Q: The target is a DUF1798 family protein from Bacillaceae: MEKYSDVMKQSSALLETVDEGLQHMQTLLKHGKYEATISLFEDIVQAFSTIEKSVLNLPEELLTDDIQSLTGKVRNALDSVVDAYEANRYGSVRELLQFTLLPVYRKWAKELNRTFTLYVVS

The starting binder is an antibody Fv: VH: QVQLVQSGAEVKKPGASVKVSCKASGYTLTRSYFHWVRQAPGQGLEWMGRISLEEDVPKYAPRLQDRVTMTRDTSTSTVYMELSSLRSEDTAVYYCARQEHEDSPDDESSFYWGQGTTVTVSS VL: DVVMTQSPLSLPVTLGQPASISCKSSQSFLLTSISKRINWFQQRPGQSPRRLIYKAANRDSGVPDRFSGSGSGTDFTLKISRVEAEDVGVYYCMQFVLLTLTFGQGTRLEIK

Modelled complex:
């Protein structure tokens, strides 16, 4: 149990960093700095993959249906943003970020942080 | 249809630099990405990086990032790749490549390649 | 970093017989599916590459019906149902993610 505490704290910090990155990405897109967001988004995808792997290594009782469902929704939203970048659809990237990715990411991050807090504090 | 026309063959000595151009002609989208890919004799394809005409935010392959610079000239729809501190291992055909414009359905898109530019590095 | 691994690297085939080329991606969990991002290219001797297949299974314009692509997860296959003389060349799989291209090592197809 103690061995998961460090991983959860590191993942929680990374979740906050990703949220800040998504907000920065949103600001850049509003100012027409589309290509400047691609490297930032690559880092976000890598960070998601890291957190997802850490979540899959948690005890099964912590992998609720809600966490698994939200993880899938974040992955699908990230994939849709990738498709929009590759199709060069600037308006779609901005809309997907604002109305799909950021909302589902925040739900996912909130649920993970709630689970980590209950586990670490208890 | 997009055509990609590259500059001519180059012969260089070790330690020099080479700059290869790729001019896009025909129908082009406002926001377009160009890739540079090289192929040493008898070897496979190696991605070097990408750039667009719209913003000066290139991305380079980590293996080459210290020696490669990509630039563009929007007025002529031309992208450039410059490789510095040349070595004999940099002898290759250098290709530019681009995916078709974004107004087409994804199922009908094409991937365009330039004709290639032979760069020979010999001592 | 993504690595695309092809097998075989050399493929001698008798005219009129089928050929099959395998490609594996080192990244299986980054996104929901990488099949949308898998491309196959043909490079005939002395020519620039030409795309055959995009999104793992879609033939590009002008590509003969004898070429087909398939696969899921991290494992993908290019098949030629009946090899013709003009099919001689090197075949590459490529993963295309966030405008980054990663090529396999190539498979040299030869008529024996």
């Amino acid at each position: 149990m103690e061995k998961y505490s460090d991983v959860m704290k590191q993942s929680s910090a990374l979740l906050e960093t990703v949220d800040e990155g998504l907000q920065h990405m949103q600001t850049l897109l509003k100012h027409g700095k589309y290509e400047a967001t691609i490297s930032l988004f690559e880092d976000i995808v890598q960070a998601f993959s890291t957190i997802e792997k850490s979540v899959l290594n948690l005890p099964e009782e912590l992998l609720t249906d809600d966490i698994q469902s939200l993880t899938g929704k974040v992955r699908n939203a990230l994939d849709s943003v990738v498709d929009a970048y590759e199709a060069n659809r600037y308006g779609s990237v901005r809309e997907l970020l604002q109305f799909t990715l950021l909302p589902v990411y925040r739900k996912w991050a909130k649920e993970l942080n709630r689970t980590f807090t209950l586990y670490v504090v208890s | 249809q997009v055509q990609l026309v590259q500059s001519g063959a180059e012969v260089k000595k070790p330690g020099a630099s080479v700059k290869v151009s790729c001019k896009a002609s025909g129908y082009t989208l406002t926001r377009s990405y160009f890739h540079w890919v090289r192929q040493a004799p008898g070897q496979g394809l190696e991605w070097m990086g990408r750039i667009s005409l719209e913003e000066d935010v290139p991305k380079y392959a980590p293996r080459l990032q210290d020696r490669v610079t990509m630039t563009r000239d929007t007025s002529t729809s031309t992208v450039y790749m410059e490789l510095s501190s040349l070595r004999s291992e940099d002898t290759a055909v250098y290709y530019c490549a681009r995916q078709e414009h974004e107004d087409s359905p994804d199922d009908e898109s094409s991937f365009y390649w330039g004709q290639g530019t032979t760069v020979t590095v010999s001592s | 970093d993504v690595v695309m691994t092809q097998s075989p690297l050399s493929l001698p085939v008798t005219l009129g017989q089928p050929a099959s080329i395998s490609c594996k991606s080192s990244q299986s969990f980054l996104l929901t599916s990488i099949s949308k991002r898998i491309n196959w290219f043909q490079q005939r001797p002395g020519q620039s590459p030409r795309r055959l297949i995009y999104k793992a299974a879609n033939r590009d314009s002008g590509v003969p019906d004898r070429f087909s692509g398939s696969g899921s997860g991290t494992d993908f296959t290019l098949k030629i149902s009946r090899v013709e003389a003009e099919d001689v060349g090197v075949y590459y799989c490529m993963q295309f993610v966030l405008l980054t291209l990663t090529f396999g090592q190539g498979t040299r197809l030869e008529i024996k």

Where do they meet?

A: On a mostly helical surface, where the target's acidic Glu35, Glu42, Asp79, Asp83 and Glu86 accompany Ile38, Phe41, Val82 and Tyr85. All structures and binding effects here come from computation, not measurement. Numbering is sequential along each chain. Binder residues are marked VH or VL, and unmarked residues are the target's.

Q: Trial 1 makes VH R31E, E55Y and E102Y. What do the old residues do?

A: VH Arg31 forms a salt bridge with Glu35, VH Glu55 hydrogen-bonds to the backbone of Tyr34 and Glu35, and VH Glu102 has no stable contact. Computed binding goes down, and the Fv cannot be placed reliably. Reversing the charge beside Glu35 may cause repulsion, though that change isn't isolated.

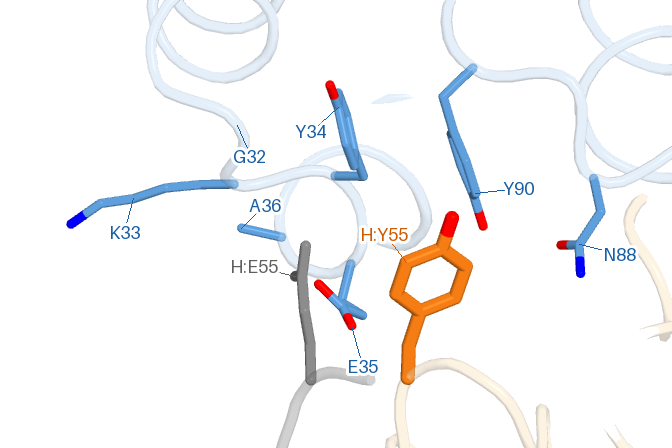
VH E55Y is shown near Lys33, Tyr34 and Glu35, with the old side chain gray, the new one orange and target residues blue. These views use one predicted model apiece and draw its polar contacts as dashes; the description keeps to bonds found in a majority of the models.

Q: What about VH R31F with VL T32G and R37Y?

A: VH Arg31 pairs with Glu35, VL Thr32 rests against Arg75, and VL Arg37 pairs with Asp79 and Asp83. This trial lowers computed binding and leaves the arrangement uncertain. Aromatic rings probably cannot replace those salt bridges.

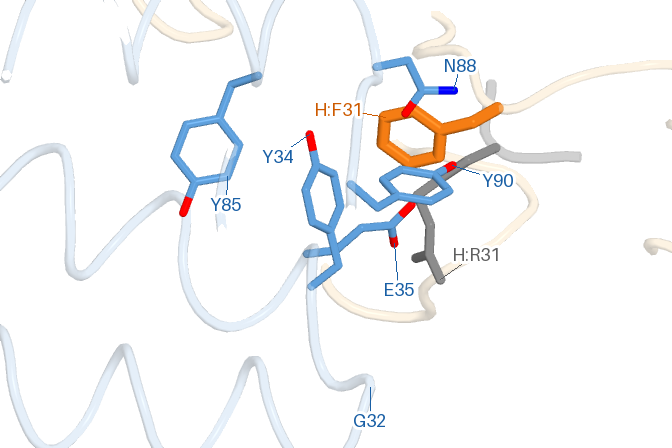
VH R31F is overlaid on the earlier pose near Glu35, Asn88 and Tyr90.

Q: And VH E55K with VL L98K?

A: VH Glu55 bonds to the target's backbone, while VL Leu98 nestles against Phe41, Glu42, Val82 and Tyr85. With the lysines, computed binding goes down and no dependable structure emerges. Even on an acidic target, burying a charge among hydrophobic residues is likely costly.

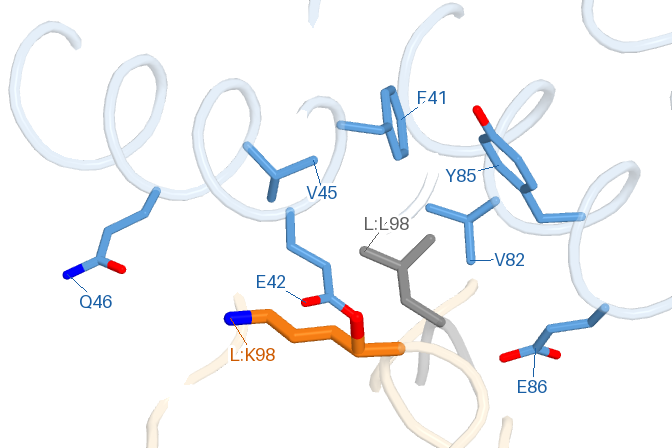
VL L98K is shown with Phe41, Glu42, Val82 and Tyr85.

Q: What does VH S52E do alone?

A: VH Ser52 hydrogen-bonds to Glu35. Computed binding drops. The new contacts are unclear, but a longer, negative side chain would plausibly crowd and repel that glutamate.

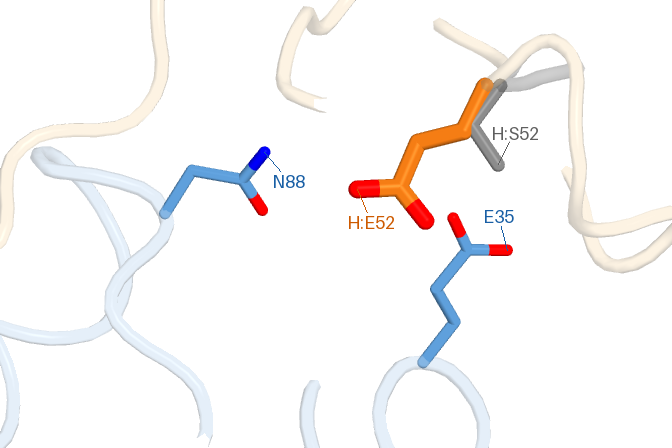
VH S52E is overlaid on the earlier pose near Glu35 and Asn88.

Q: Trial 5 combines VH E55R and V57R with VL V97A. How does it fare?

A: VH Glu55 and Val57 both contact Glu35, and VL Val97 grazes Glu86. Computed binding goes down, so the starting design remains the running best. No reliable placement is found; the arginines may be too bulky there.

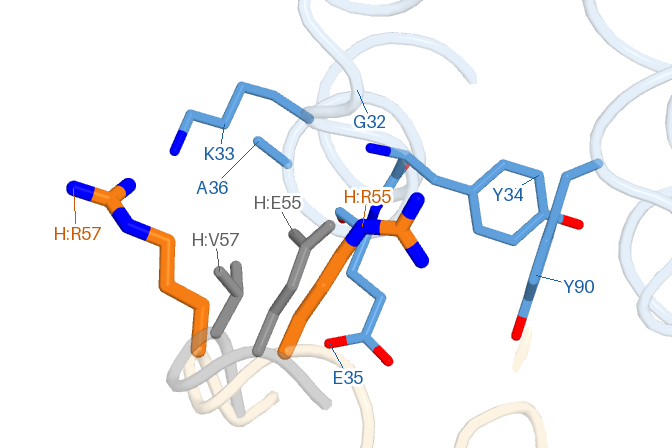
VH E55R and V57R are overlaid on the earlier pose near Tyr34, Glu35 and Ala36.

Q: What happens with VH E102L?

A: VH Glu102, in CDR-H3, has no persistent contact with the target. Computed binding goes up, making this the running best. The leucine has none either, so contacts don't explain the gain. Removing a negative charge near an acidic surface might help.

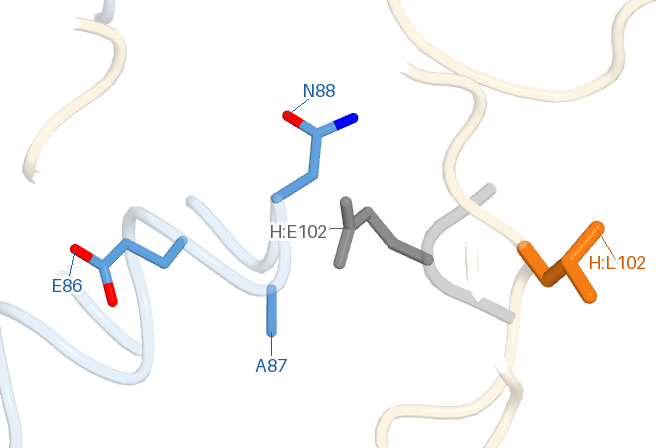
VH E102L is shown with Glu86, Ala87 and Asn88.

Q: On that background, what about VH E55H?

A: VH Glu55 still bonds to the backbone of Tyr34 and Glu35, despite the latter's like charge. Computed binding falls sharply, with no trustworthy pose. Histidine probably cannot reproduce the carboxylate's hydrogen bonds, which seem to outweigh the repulsion.

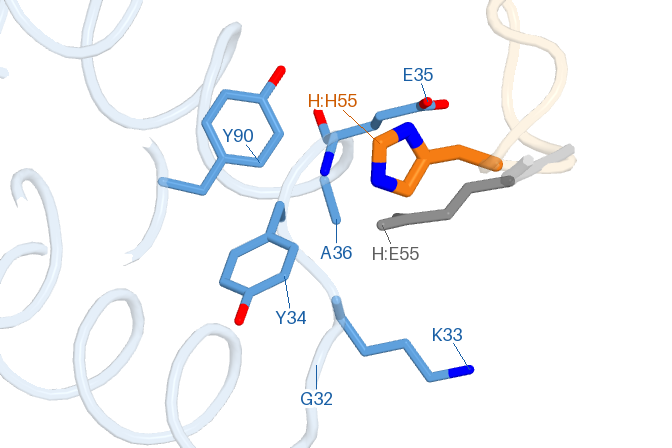
VH E55H is overlaid on the earlier pose near Tyr34, Glu35 and Ala36.

Q: And VH Y33V with VL S33Y?

A: VH Tyr33 hydrogen-bonds to Glu35 and Tyr90, while VL Ser33 just brushes Asp79. Computed binding goes far down, and the geometry is unresolved. Losing the VH ring or crowding the VL loop could be responsible.

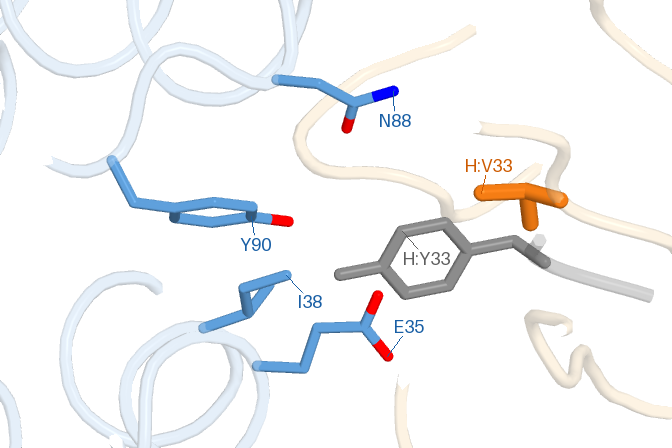
VH Y33V is shown with Glu35, Ile38 and Tyr90.

Q: Trial 9 is VL L98R alone. What follows?

A: VL Leu98 lies against Phe41, Glu42, Val82 and Tyr85, its backbone bonded to Glu86. There is a large drop in computed binding. No firm pose results, but this mostly hydrophobic patch probably accommodates a long, charged side chain poorly.

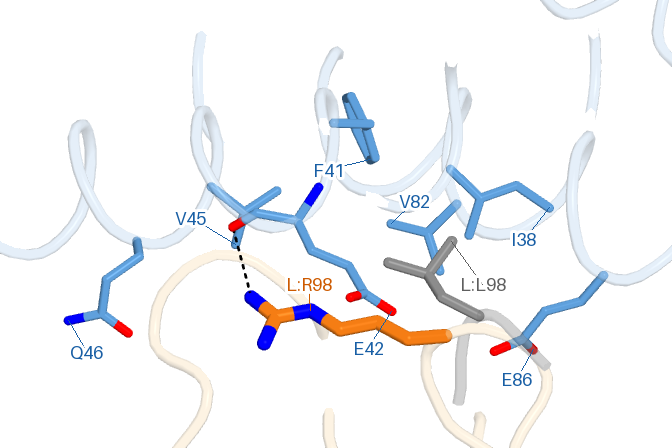
VL L98R is shown with Phe41, Glu42, Val82 and Glu86.

Q: How about VL L31N, R37H and L98I?

A: VL Leu31 touches Arg75, VL Arg37 now pairs with Asp83 and Glu86, and VL Leu98 occupies that same patch. Computed binding goes down steeply, without a settled structure. Lost salt bridges or isoleucine's different branching may matter, but the trial cannot separate the changes.

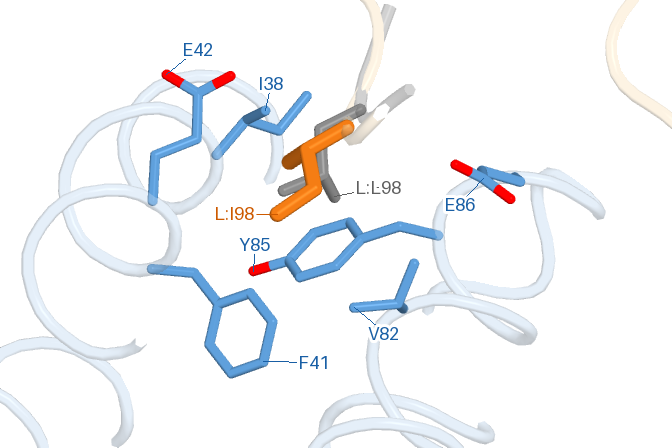
VL L98I is overlaid on the earlier pose near Phe41, Val82 and Tyr85.

Q: What comes of VH S109P with VL L31T?

A: VH Ser109 makes no lasting contact, and VL Leu31 leans on Arg75. Computed binding rises, and both changes join the running best. VL Thr31 hydrogen-bonds to Asp79, VH Pro109 skims Glu86, and VH Asp107 gains a salt bridge with Arg89. The hydroxyl may suit its acidic neighbor, and proline may stiffen CDR-H3; neither earns sole credit.

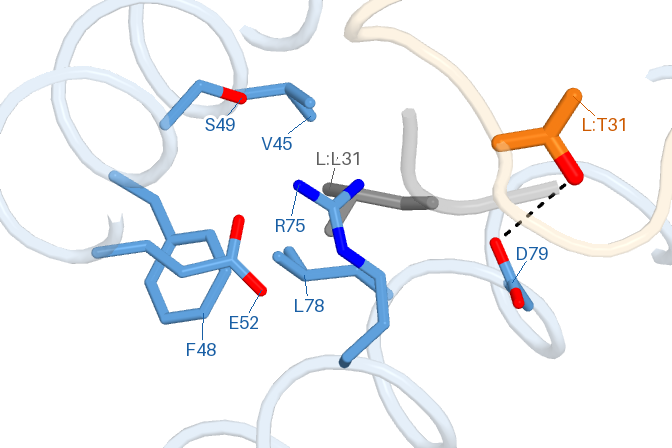
VL L31T is shown with Arg75, Leu78 and Asp79.

Q: Trial 12 makes VH Y33W with VL S33N and L99F. What happens?

A: VH Tyr33 contacts Glu35 and hydrogen-bonds to Tyr90. VL Ser33 hardly reaches Asp79, and VL Leu99 only grazes Ile38, Tyr85 and Glu86. Computed binding goes up, and all three changes carry forward.

VH Trp33 lies against Glu35 and Ile38, VL Phe99 presses on the residues leucine only grazed, and VL Asn33 has no stable contact. VH Glu55 also bonds to the Ala36 backbone, although the VL Thr31 hydrogen bond and VH Asp107 salt bridge disappear. The larger rings plausibly fill space around Ile38, but their separate contributions are unknown.

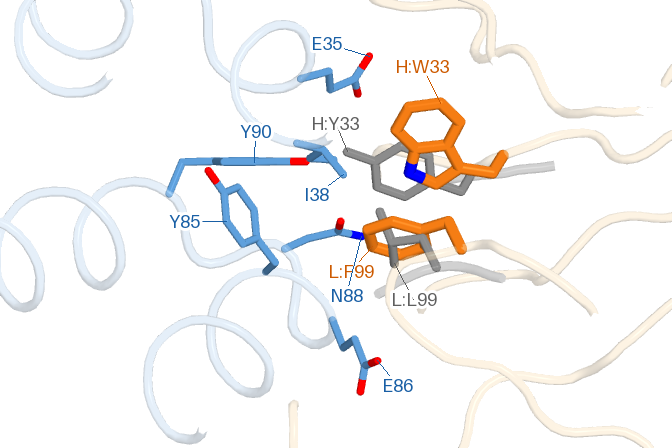
VH Y33W and VL L99F are shown with Glu35, Ile38, Tyr85 and Glu86.

Q: And VL V97H?

A: VL Val97 lightly touches Glu86. The change sends computed binding down. Histidine only brushes Val82 and Glu86, while VL Phe29, Leu30 and Thr32 lose packing against Gln46, Glu42 and Arg75, respectively. The ring may disturb CDR-L1.

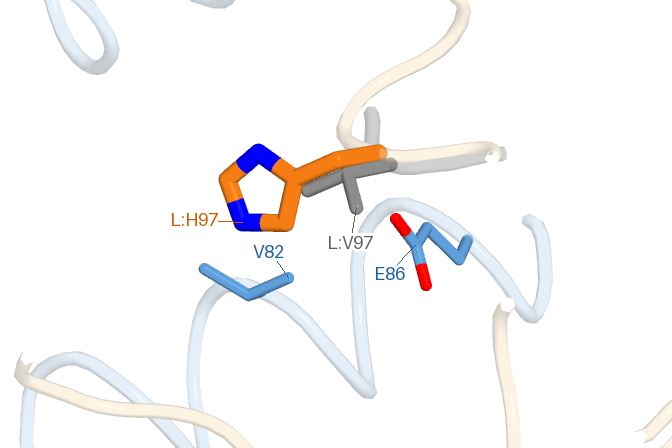
VL V97H is shown with Val82 and Glu86.

Q: What about VL F96R?

A: VL Phe96 has only a glancing contact with Glu86. Computed binding stays about level, and the change is not kept. Arginine scarcely reaches Glu86 either and forms no salt bridge, which may be why its charge adds nothing.

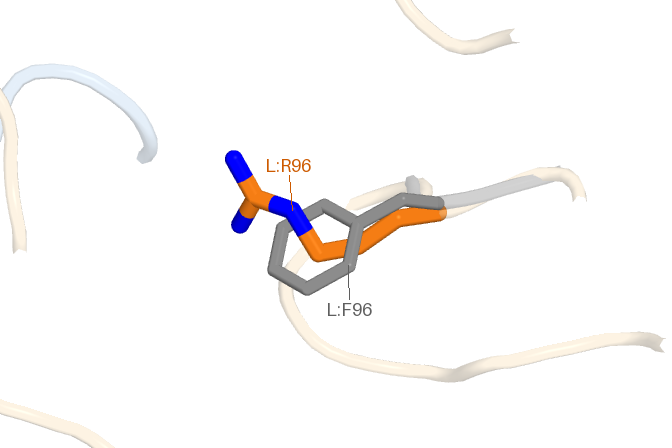
VL F96R is shown with no target residue near enough to draw.

Q: Trial 15 combines VH E55R with VL T31K and L98H. How does it compare?

A: VH Glu55 bonds to the backbone from Tyr34 to Ala36, VL Thr31 grazes Asp79, and VL Leu98 covers the Phe41 patch. Computed binding drops a long way, and the placement is unreliable. The changes probably disrupt anchors on both chains.

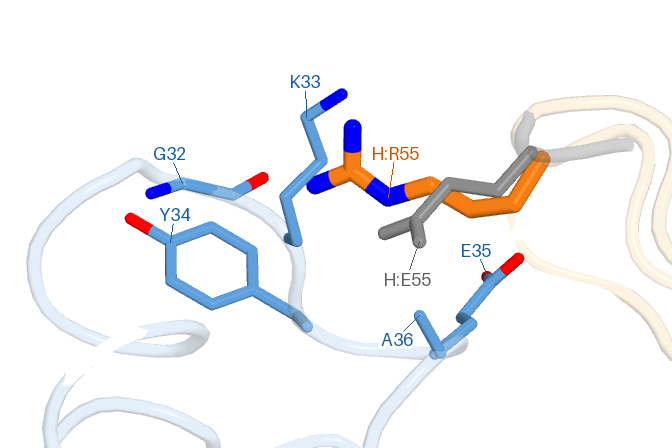
VH E55R is overlaid on the earlier pose near Tyr34, Glu35 and Ala36.

Q: And VH E55D with VL L30W and L98H?

A: VH Glu55 and VL Leu98 hold those same contacts, and VL Leu30 rests on Glu42 and Val45. Computed binding goes down heavily. The pose shifts: VL Trp30 meets Phe41, Glu42 and Val82 and bonds to Glu86, while VL His98 bonds to Glu42. VH Asp55 keeps the repulsion from Glu35 without the backbone bonds, and VH Trp33 and Ser52 lose their hold on Glu35. Aspartate may be too short, and the new VL contacts apparently don't compensate.

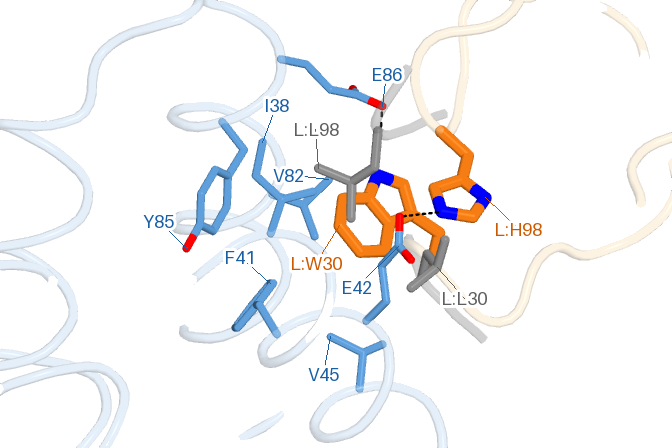
VL L30W and L98H are shown with Phe41, Glu42, Val82 and Glu86.

Q: What do VH R31K, E54T and E55T do?

A: VH Arg31 pairs with Glu35 and lies against Tyr90, VH Glu54 skims Glu35, and VH Glu55 holds the backbone. The result is a large fall in computed binding. VH Lys31 merely brushes Asn88. Both threonines touch Glu35, and VH Thr55 hydrogen-bonds to it, but the salt bridge and backbone bonds are gone. Reach and geometry seem to matter more than charge alone.

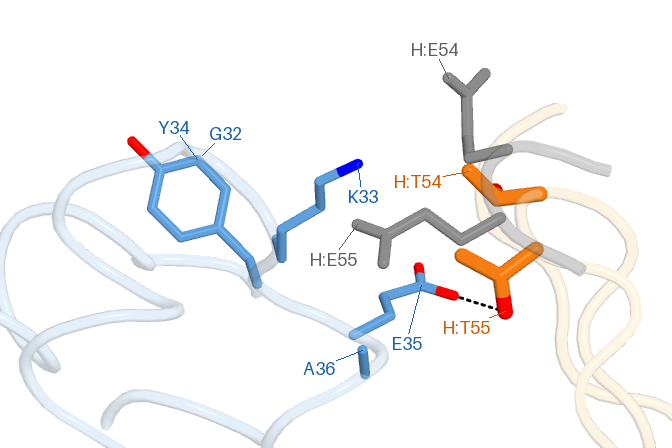
VH E55T and E54T are shown with Tyr34, Glu35 and Ala36.

Q: Which design is best overall?

A: The one from trial 12, carrying VH Y33W, E102L and S109P with VL L31T, S33N and L99F. Its computed binding is far above the start's, and its interface is confidently predicted.

Its sequence is: VH: QVQLVQSGAEVKKPGASVKVSCKASGYTLTRSWFHWVRQAPGQGLEWMGRISLEEDVPKYAPRLQDRVTMTRDTSTSTVYMELSSLRSEDTAVYYCARQEHLDSPDDEPSFYWGQGTTVTVSS VL: DVVMTQSPLSLPVTLGQPASISCKSSQSFLTTNISKRINWFQQRPGQSPRRLIYKAANRDSGVPDRFSGSGSGTDFTLKISRVEAEDVGVYYCMQFVLFTLTFGQGTRLEIK

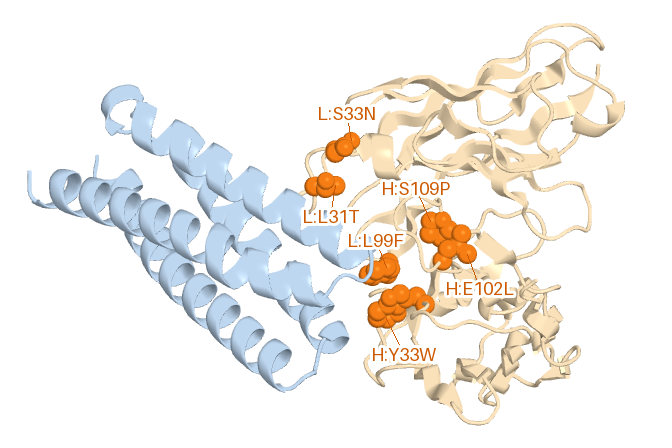
The whole complex shows the target in pale blue, the binder in pale orange and the changed side chains as orange spheres.

Q: What does this target want from a binder?

A: The predictions favor a precise polar network around Glu35: VH Arg31 for the salt bridge, a small hydroxyl at VH Ser52, and VH Glu55 to reach the backbone. They favor hydrophobic packing from VL Leu98 against Phe41, Val82 and Tyr85, with aromatic VH Trp33 and VL Phe99 around Ile38, though those rings are only assessed together. Positive side chains fit where they have partners: VH Lys59 with Glu42, VL Lys36 with Asp83, and VL Arg37 with Asp83 and Glu86.

They disfavor glutamate at VH 52, histidine at VL 97, and every tried variant that replaces VH Glu55 or VL Leu98. Although the site is acidic, adding positive charge at the expense of backbone hydrogen bonds or hydrophobic fit is expected to weaken binding.